The target is a bacterial toxin of the BrnT family, with this sequence: MIDLAKITGFEWDDGNARKNDKHGVSTAEAEQTFFNDPLLLVADVKHSKRELRFHALGKTDEGRLLHITFTLRNAGASIRVISARDMHRKERTFYEQTA

The starting binder is a 123-residue nanobody (VHH): EVQLVESGGGLVKPGGSLRLSCAASGFTLVYLLMAWFRQAPGKEREFVSAIYVGGNTKYADSVKGRFTISRDNAKNSLYLQMNSLRAEDTAVYYCARSDGNSFDVGPEDFDYWGQGTLVTVSS

In silico complex, binder last:
């Protein structure tokens, strides 16, 4: 069970930090997204072989709209961001209608 | 095997209330996007409400302020509290589960469906 209230930190290393830089998303921006409402989450059952993956639609403190793929580590206490990017147009339209 | 079983439908007067339940088995409900849909006679199935992983909700405009979606992790169940019922709410109500990584709430975005429970709103 995902419980965002249990999160105490984020797991970053060169691999995931460099990958997110590809889309011009800083580690700070990715982290902020998890603390701003609304935050829409779905499970990625199709790609959850070893670890359950999730997708998020959310916004940074400055309102940048991001799509984030992530998993949980450290017994659910840490978020490891797999990918962070700007929302595509369909995602933005959907998110703004839900917000 | 995945199963969704709706209950709680019935006959109610306009302005009345009903609480629908959907018991889930074969999966853990809280990890998935869950929704209620409804289908009136002669019409296509339409979105009513959804609850996302993490608890954010979405409602069709026609039910906002009157219906409340919720879930109970211990009972692995989804609920729809329906208040201020109107004749146009008469339909078969379906519980549905999304199996994918889609945020969309069209009927095509849901892979598993219950058999439905009938709600009739009539004088």
């Amino acid at each position: 069970m995902i419980d965002l209230a249990k999160i105490t930190g984020f797991e970053w290393d060169d691999g995931n930090a460099r990958k997110n830089d590809k889309h011009g998303v800083s580690t700070a921006e990715a982290e902020q997204t998890f603390f701003n409402d609304p935050l829409l989450l779905v499970a990625d059952v199709k790609h959850s072989k070893r670890e359950l993956r999730f997708h998020a639609l959310g916004k940074t403190d400055e309102g940048r709209l991001l799509h984030i793929t992530f998993t949980l580590r450290n017994a659910g206490a840490s978020i490891r961001v797999i990918s962070a990017r700007d929302m595509h147009r369909k995602e933005r339209t959907f998110y703004e209608q839900t917000a | 095997e995945v199963q969704l079983v709706e209950s709680g439908g019935g006959l109610v007067k306009p302005g009345g209330s009903l609480r629908l339940s959907c018991a889930a088995s074969g999966f853990t409900l809280v990890y998935l996007l869950m929704a209620w849909f409804r289908q009136a006679p002669g019409k296509e199935r339409e979105f009513v409400s959804a609850i996302y992983v993490g608890g954010n909700t979405k409602y069709a405009d026609s039910v906002k302020g009157r219906f409340t979606i919720s879930r109970d992790n211990a009972k692995n169940s989804l609920y729809l509290q329906m208040n201020s019922l109107r004749a146009e709410d008469t339909a078969v109500y379906y519980c549905a589960r999304s199996d994918g990584n889609s945020f969309d709430v069209g009927p095509e975005d849901f892979d598993y469906w219950g058999q439905g429970t009938l709600v009739t709103v009539s004088s």

The site centers on a largely hydrophobic strand of the target, Leu40 to Ala43, along with a second strand at Phe54 to Leu57, nearby loops, and helical residues Phe94 and Thr98. The nanobody meets the strands mainly with its CDR2 and CDR3 loops, while CDR1 lies by target Met1 and Val45. Numbering is sequential along each chain and follows no antibody scheme.

All structures and binding changes here are computational predictions, not observations. Each candidate is made from the baseline, the best design so far, and compared with it.

## Candidate 1: V30M+Y52I

The V30M+Y52I variant is assessed first, and its predicted binding is weaker than the baseline's. In the starting binder, Val30 rests against target Met1, and Tyr52 against target Val42 and Phe94. The variant cannot be placed reliably, so its contacts are unknown. Losing the aromatic ring may matter, but the mutations' effects cannot be separated.

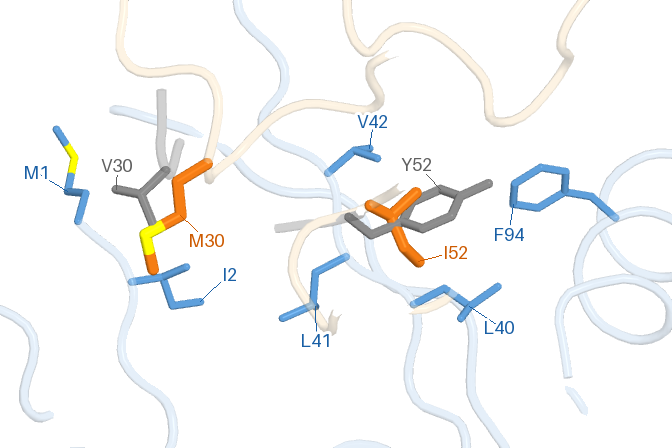
Y52I and V30M near target Met1, Val42 and Phe94, with old side chains gray, new ones orange and target residues blue. Dashes in these pictures mark polar contacts in a single prediction; a bond that most other predictions lack is treated as absent in the text.

## Candidate 2: F103Y

Set against the baseline, F103Y is predicted to bind worse. Binder Phe103, in CDR3, nestles among target Leu40, Leu41, Val42, His55, Ala56, Leu57 and Phe94. Tyrosine adds only a hydroxyl, yet no dependable binding position emerges. This mostly nonpolar pocket probably lacks the room or the hydrogen-bond partner that a buried hydroxyl needs.

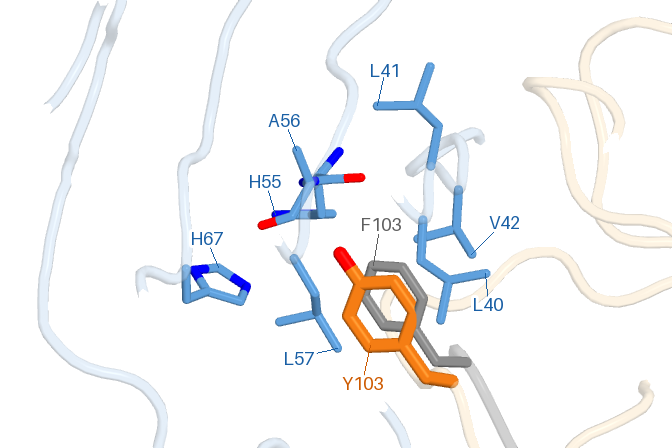
F103Y among target Leu40, Val42, His55 and Leu57.

## Candidate 3: Y31F+Y52A

All told, Y31F+Y52A is expected to bind more weakly. Binder Tyr31, which lies against target Met1, loses its hydroxyl, while Tyr52 loses the ring that meets target Val42 and Phe94. The new complex is too uncertain to read. The larger deletion is the likelier cause, though it is not isolated.

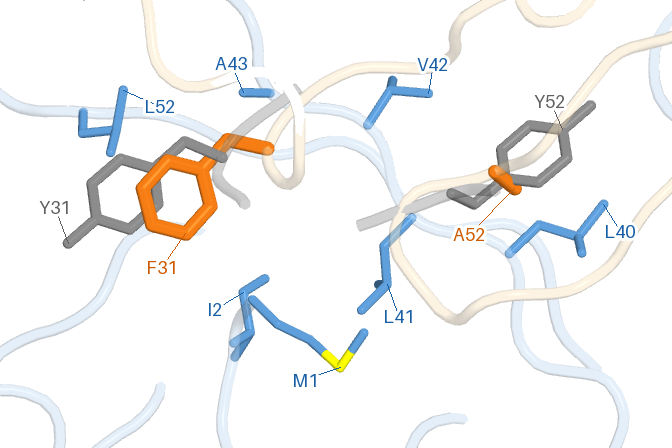
Y31F and Y52A with target Met1, Leu40 and Val42.

## Candidate 4: G100D+F103L

For G100D+F103L, computed binding is far weaker than the baseline's. Binder Gly100 only grazes target Ala43, whereas Phe103 occupies the pocket, and the variant has no trustworthy placement. Leucine may fill that space poorly, or aspartate may add unwelcome charge and restrict the loop's backbone.

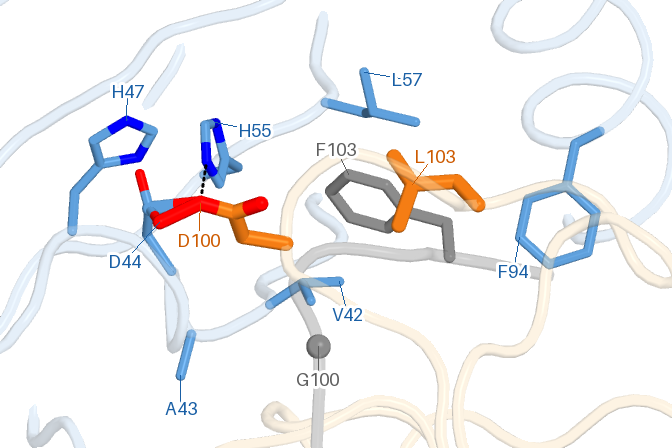
F103L and G100D with target Ala43, Asp44, His55 and Leu57.

## Candidate 5: Y31D+Y52F

Compared with the baseline, Y31D+Y52F is judged about equivalent in predicted binding and is not carried forward. Binder Phe52 keeps tyrosine's contacts with target Val42 and Phe94, suggesting that the ring suffices for that packing. Binder Asp31 trades packing against target Met1 for a hydrogen bond to its backbone, while binder Asn101 loses contact with target Asp44.

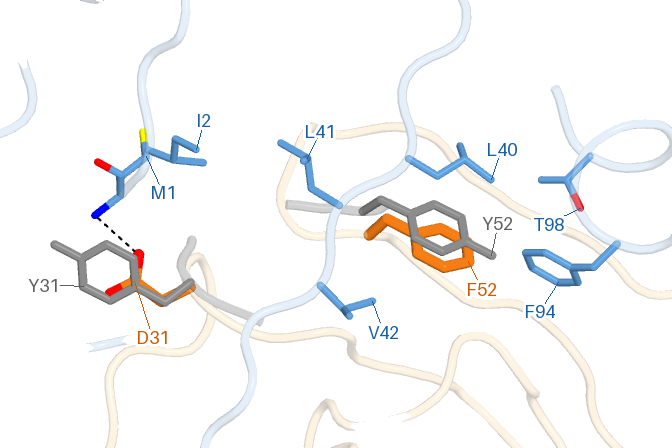
Y52F and Y31D with target Met1, Val42 and Phe94.

## Candidate 6: N101M

Overall, N101M is modelled to bind much like the baseline, which stays in place. Binder Asn101 sits against target Asp44 and His55, but methionine only brushes Asp44 and His47. Asparagine's packing apparently contributes little in this design.

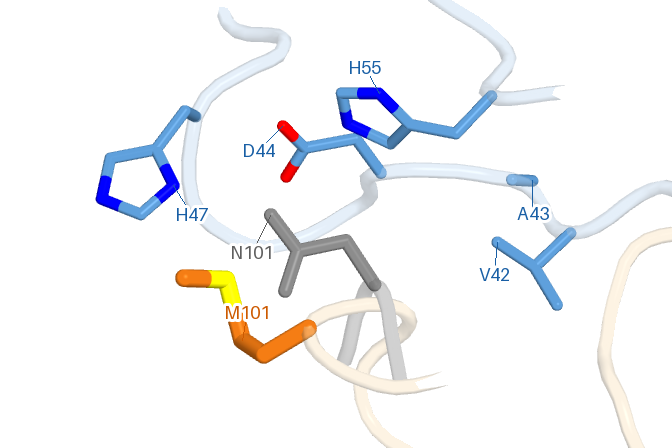
N101M near target Asp44, His47 and His55.

## Candidate 7: Y31L+D99I

Here the variant is Y31L+D99I, and its predicted binding is stronger than the baseline's. Binder residue 31 shifts from target Met1 to Leu52, a natural nonpolar partner for leucine. Residue 99 only skims target Val45 before and after, though it sheds its charge. Binder Asn101 gains a backbone-to-backbone hydrogen bond with target Ala43, while binder Lys58 leaves target Phe94. Either mutation could be responsible, and both enter the baseline.

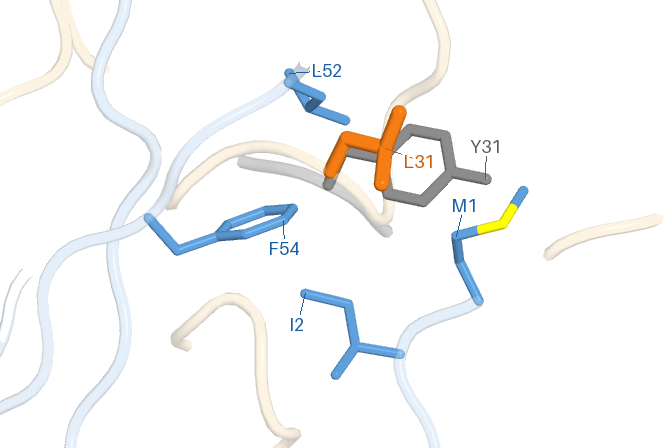
Y31L with target Met1, Ile2, Leu52 and Phe54.

## Candidate 8: V53I+N101H

Against the updated baseline, V53I+N101H is predicted to bind worse. Binder Ile53 retains valine's packing with target Ile2, Leu41, Val42 and Phe54 and its backbone bond to Leu41, and also reaches Ala43. Binder His101 keeps the Ala43 backbone bond but loses the hydrogen bonds that Asn101 now makes to target His55 and the Val45 backbone. That loss, or crowding at position 53, could explain the decline.

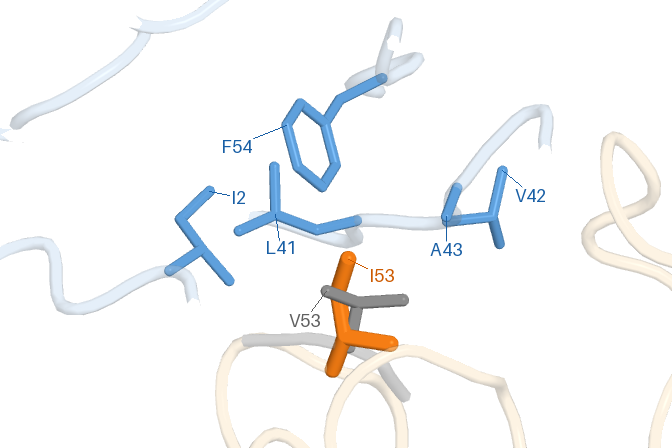
V53I among target Ile2, Leu41, Val42, Ala43 and Phe54.

## Candidate 9: Y52T+F103Y

Taken together, Y52T+F103Y is expected to bind far more weakly. Both original binder rings touch target Val42 and Phe94, and with both altered no convincing complex results. F103Y is unfavorable alone in the starting design, and shrinking residue 52 probably compounds the damage.

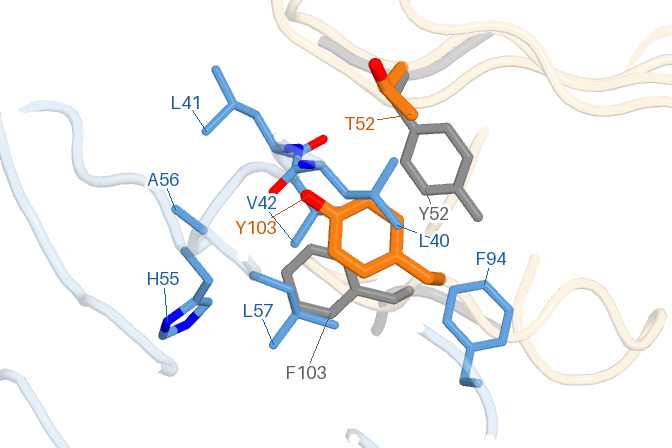
F103Y and Y52T, laid onto the earlier design's pose, with target Val42, His55, Leu57 and Phe94.

## Candidate 10: S102I

With S102I, modelled binding is weaker than the baseline's. This CDR3 position makes only marginal contact with target Val42 as either serine or isoleucine, so the contacts do not explain the result.

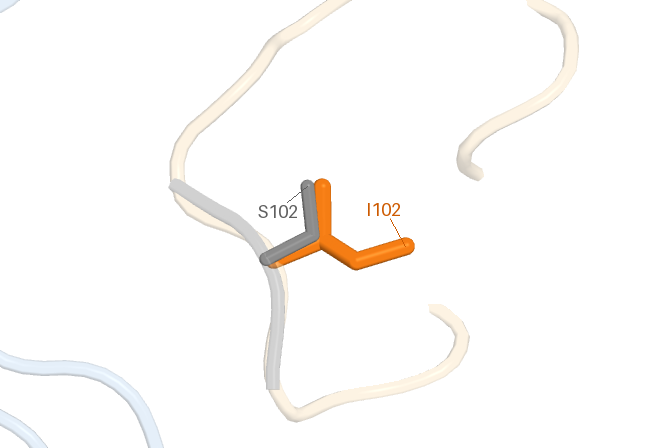
S102I, with no target residue close enough to be drawn.

## Candidate 11: Y52F+N56Y

Weighed against the baseline, Y52F+N56Y comes out worse in predicted binding. Binder Phe52 still meets target Val42 and Phe94. Binder Tyr56 extends asparagine's contact with target Leu40 to Pro38 and Thr98, and binder Lys58 regains target Phe94. These contacts do not account for the decline, a reminder that touching more of the target guarantees nothing.

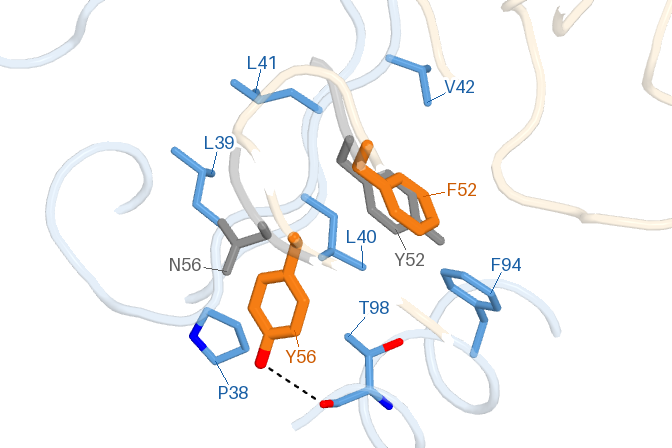
N56Y and Y52F with target Pro38, Leu40, Phe94 and Thr98.

## Candidate 12: N56F

All told, N56F is predicted to bind more strongly, and it joins the baseline. Where binder Asn56 meets only target Leu40, phenylalanine covers Pro38, Leu40 and Thr98, plausibly burying more nonpolar surface. Tyrosine reaches the same residues in the previous candidate, so the difference may lie in its hydroxyl, the accompanying Y52F, or both.

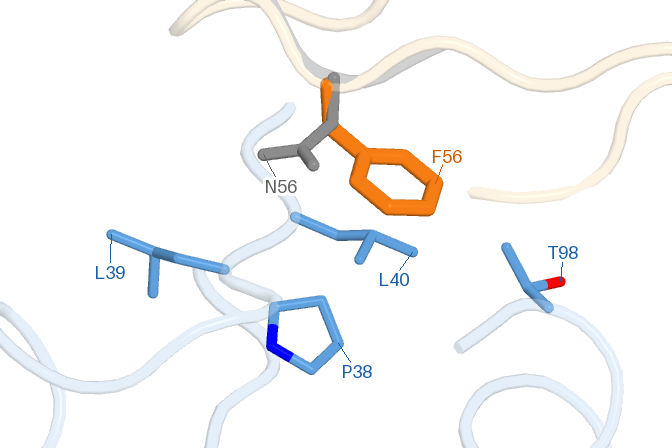
N56F beside target Pro38, Leu39, Leu40 and Thr98.

## Candidate 13: K58L+N101D

The variant assessed here is K58L+N101D, and its computed binding is stronger than the baseline's. Binder Leu58 gives up lysine's hydrogen bond to target Thr98 and hardly touches the helix. Binder Asp101 keeps the backbone bond with target Ala43, lies against Asp44 and Val45, and hydrogen-bonds to the Val45 backbone. That fit may outweigh repulsion from the similarly charged Asp44, although K58L could also contribute. Both mutations are carried forward.

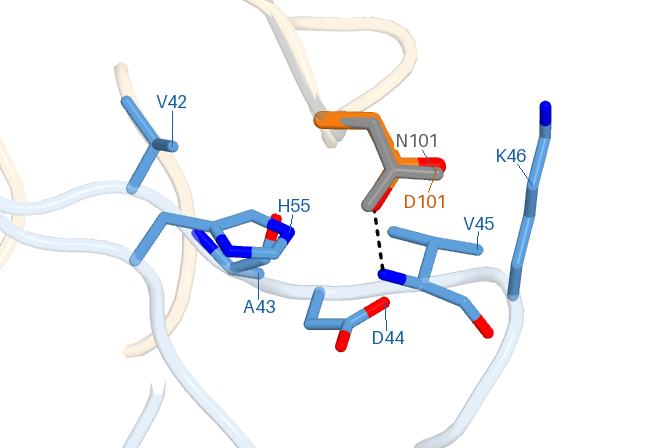
N101D with target Ala43, Asp44, Val45 and Lys46.

## Candidate 14: G54Y

Compared with the baseline, G54Y is judged far worse in modelled binding. Binder Gly54 scarcely reaches target Leu41, while tyrosine presses against Leu4 and Leu41. Some contacts appear elsewhere, but binder Asp101 loses its bond to target Ala43 and its packing with Asp44, and framework Asn73 leaves target Met1. The added bulk seems to shift the binder across the site.

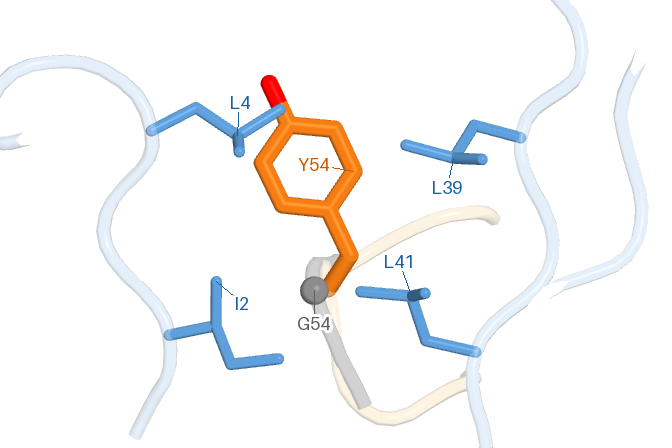
G54Y near target Ile2, Leu4, Leu39 and Leu41.

## Candidate 15: V30Q+F56K

On balance, V30Q+F56K is expected to bind more weakly. Binder Gln30 still touches target Met1, though binder Asn73 no longer does. Binder Lys56 retains target Leu40 but loses Pro38 and Thr98. A flexible, charged chain is probably a poor substitute for the ring, but V30Q may share the blame.

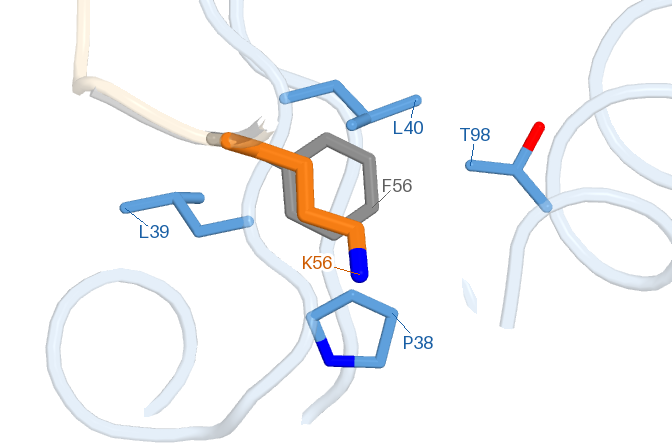
F56K beside target Pro38, Leu40 and Thr98.

## Candidate 16: Y52G+F103K

For Y52G+F103K, predicted binding is far weaker than the baseline's. Glycine removes the binder ring lying against target Leu40, Val42 and Phe94, and lysine offers a charge to the largely nonpolar pocket. Either change could be costly, and the variant finds no credible position on the target.

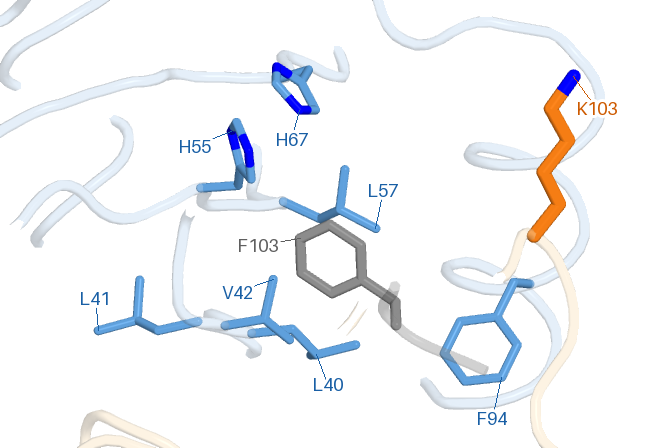
F103K, laid onto the earlier design's pose, with target Leu40, Val42, Leu57 and Phe94.

## Candidate 17: G54L

Set against the baseline, G54L is computed to bind far worse. Leucine replaces glycine's glancing contact with packing against target Ile2, Leu4, Leu39 and Leu41. However, binder Val53 loses target Ile2 and Phe54, and binder Asn73 loses Met1. As with tyrosine, a bulky side chain here appears to win contacts by displacing more useful ones.

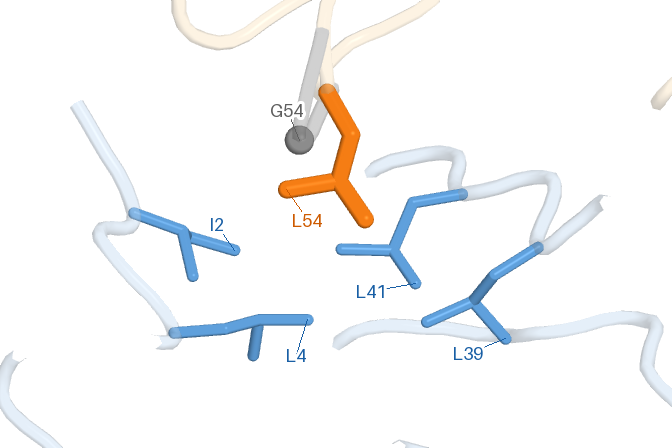
G54L among target Ile2, Leu4, Leu39 and Leu41.

## Candidate 18: L32F+F56I

Overall, L32F+F56I is predicted to bind far more weakly. Binder Leu32 grazes target Ala43 and Val45, and phenylalanine grazes only Val45. Binder Ile56 keeps target Leu40 and Thr98 but misses Pro38. Hydrophobicity without the ring's reach may be insufficient, though these modest contact changes do not fully explain so large a drop.

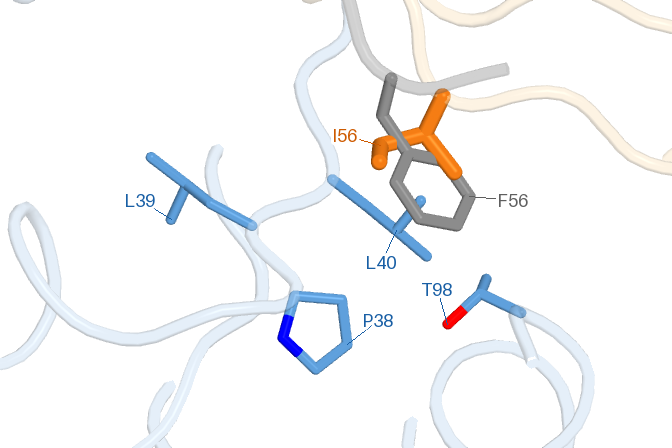
F56I with target Pro38, Leu40 and Thr98.

## Candidate 19: F56V+D101L

With F56V+D101L, modelled binding is far weaker than the baseline's. Binder Val56 holds target Leu40 but loses Pro38 and Thr98. Binder Leu101 stays against target Asp44, without the hydrogen bonds to Ala43 and Val45. Both losses probably matter, and new contacts from binder Leu32 to target Val45 and binder Leu58 to target Phe94 do not compensate.

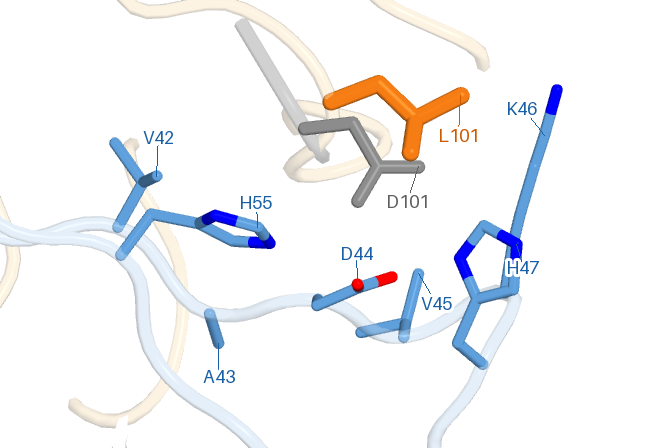
D101L near target Ala43, Asp44 and Val45.

## The best design and its interface

The best design is candidate 13, which carries Y31L+N56F+K58L+D99I+N101D and is predicted to bind far better than the start. Its sequence is: EVQLVESGGGLVKPGGSLRLSCAASGFTLVLLLMAWFRQAPGKEREFVSAIYVGGFTLYADSVKGRFTISRDNAKNSLYLQMNSLRAEDTAVYYCARSIGDSFDVGPEDFDYWGQGTLVTVSS

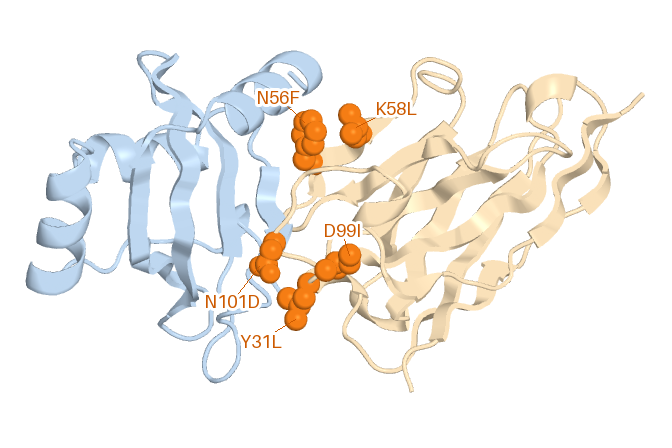
The whole final complex, with the target pale blue, the binder pale orange and side chains that differ from the start as orange spheres.

In this confidently modelled interface, the predictions favor nonpolar packing around the target's Leu40 to Ala43 strand. Binder position 103 suits phenylalanine, in the pocket that includes target Val42, His55, Leu57 and Phe94. Position 52 appears to need an aromatic ring against target Val42 and Phe94, with tyrosine the best supported. Position 56 favors phenylalanine spanning target Pro38, Leu40 and Thr98, the only gain traced to a single mutation.

Backbone hydrogen bonds accompany this packing, from binder Val53 to target Leu41 and from binder Asp101 to target Ala43. Aspartate fits at 101 despite the nearby target Asp44, although methionine's neutral result suggests polarity is not always essential there. At the edge, binder Leu31 meets target Leu52, and binder Val30 and Asn73 meet target Met1. The substitutions at 31, 58, 99 and 101 are supported only as parts of pairs.

The predictions argue against a hydroxyl or charge at binder position 103, and against removing the rings at 52, 56 or 103, though much of that evidence comes from paired mutations. They also favor serine over isoleucine at 102, and keeping glycine at 54, where bulky side chains add local contacts at the apparent expense of the wider fit.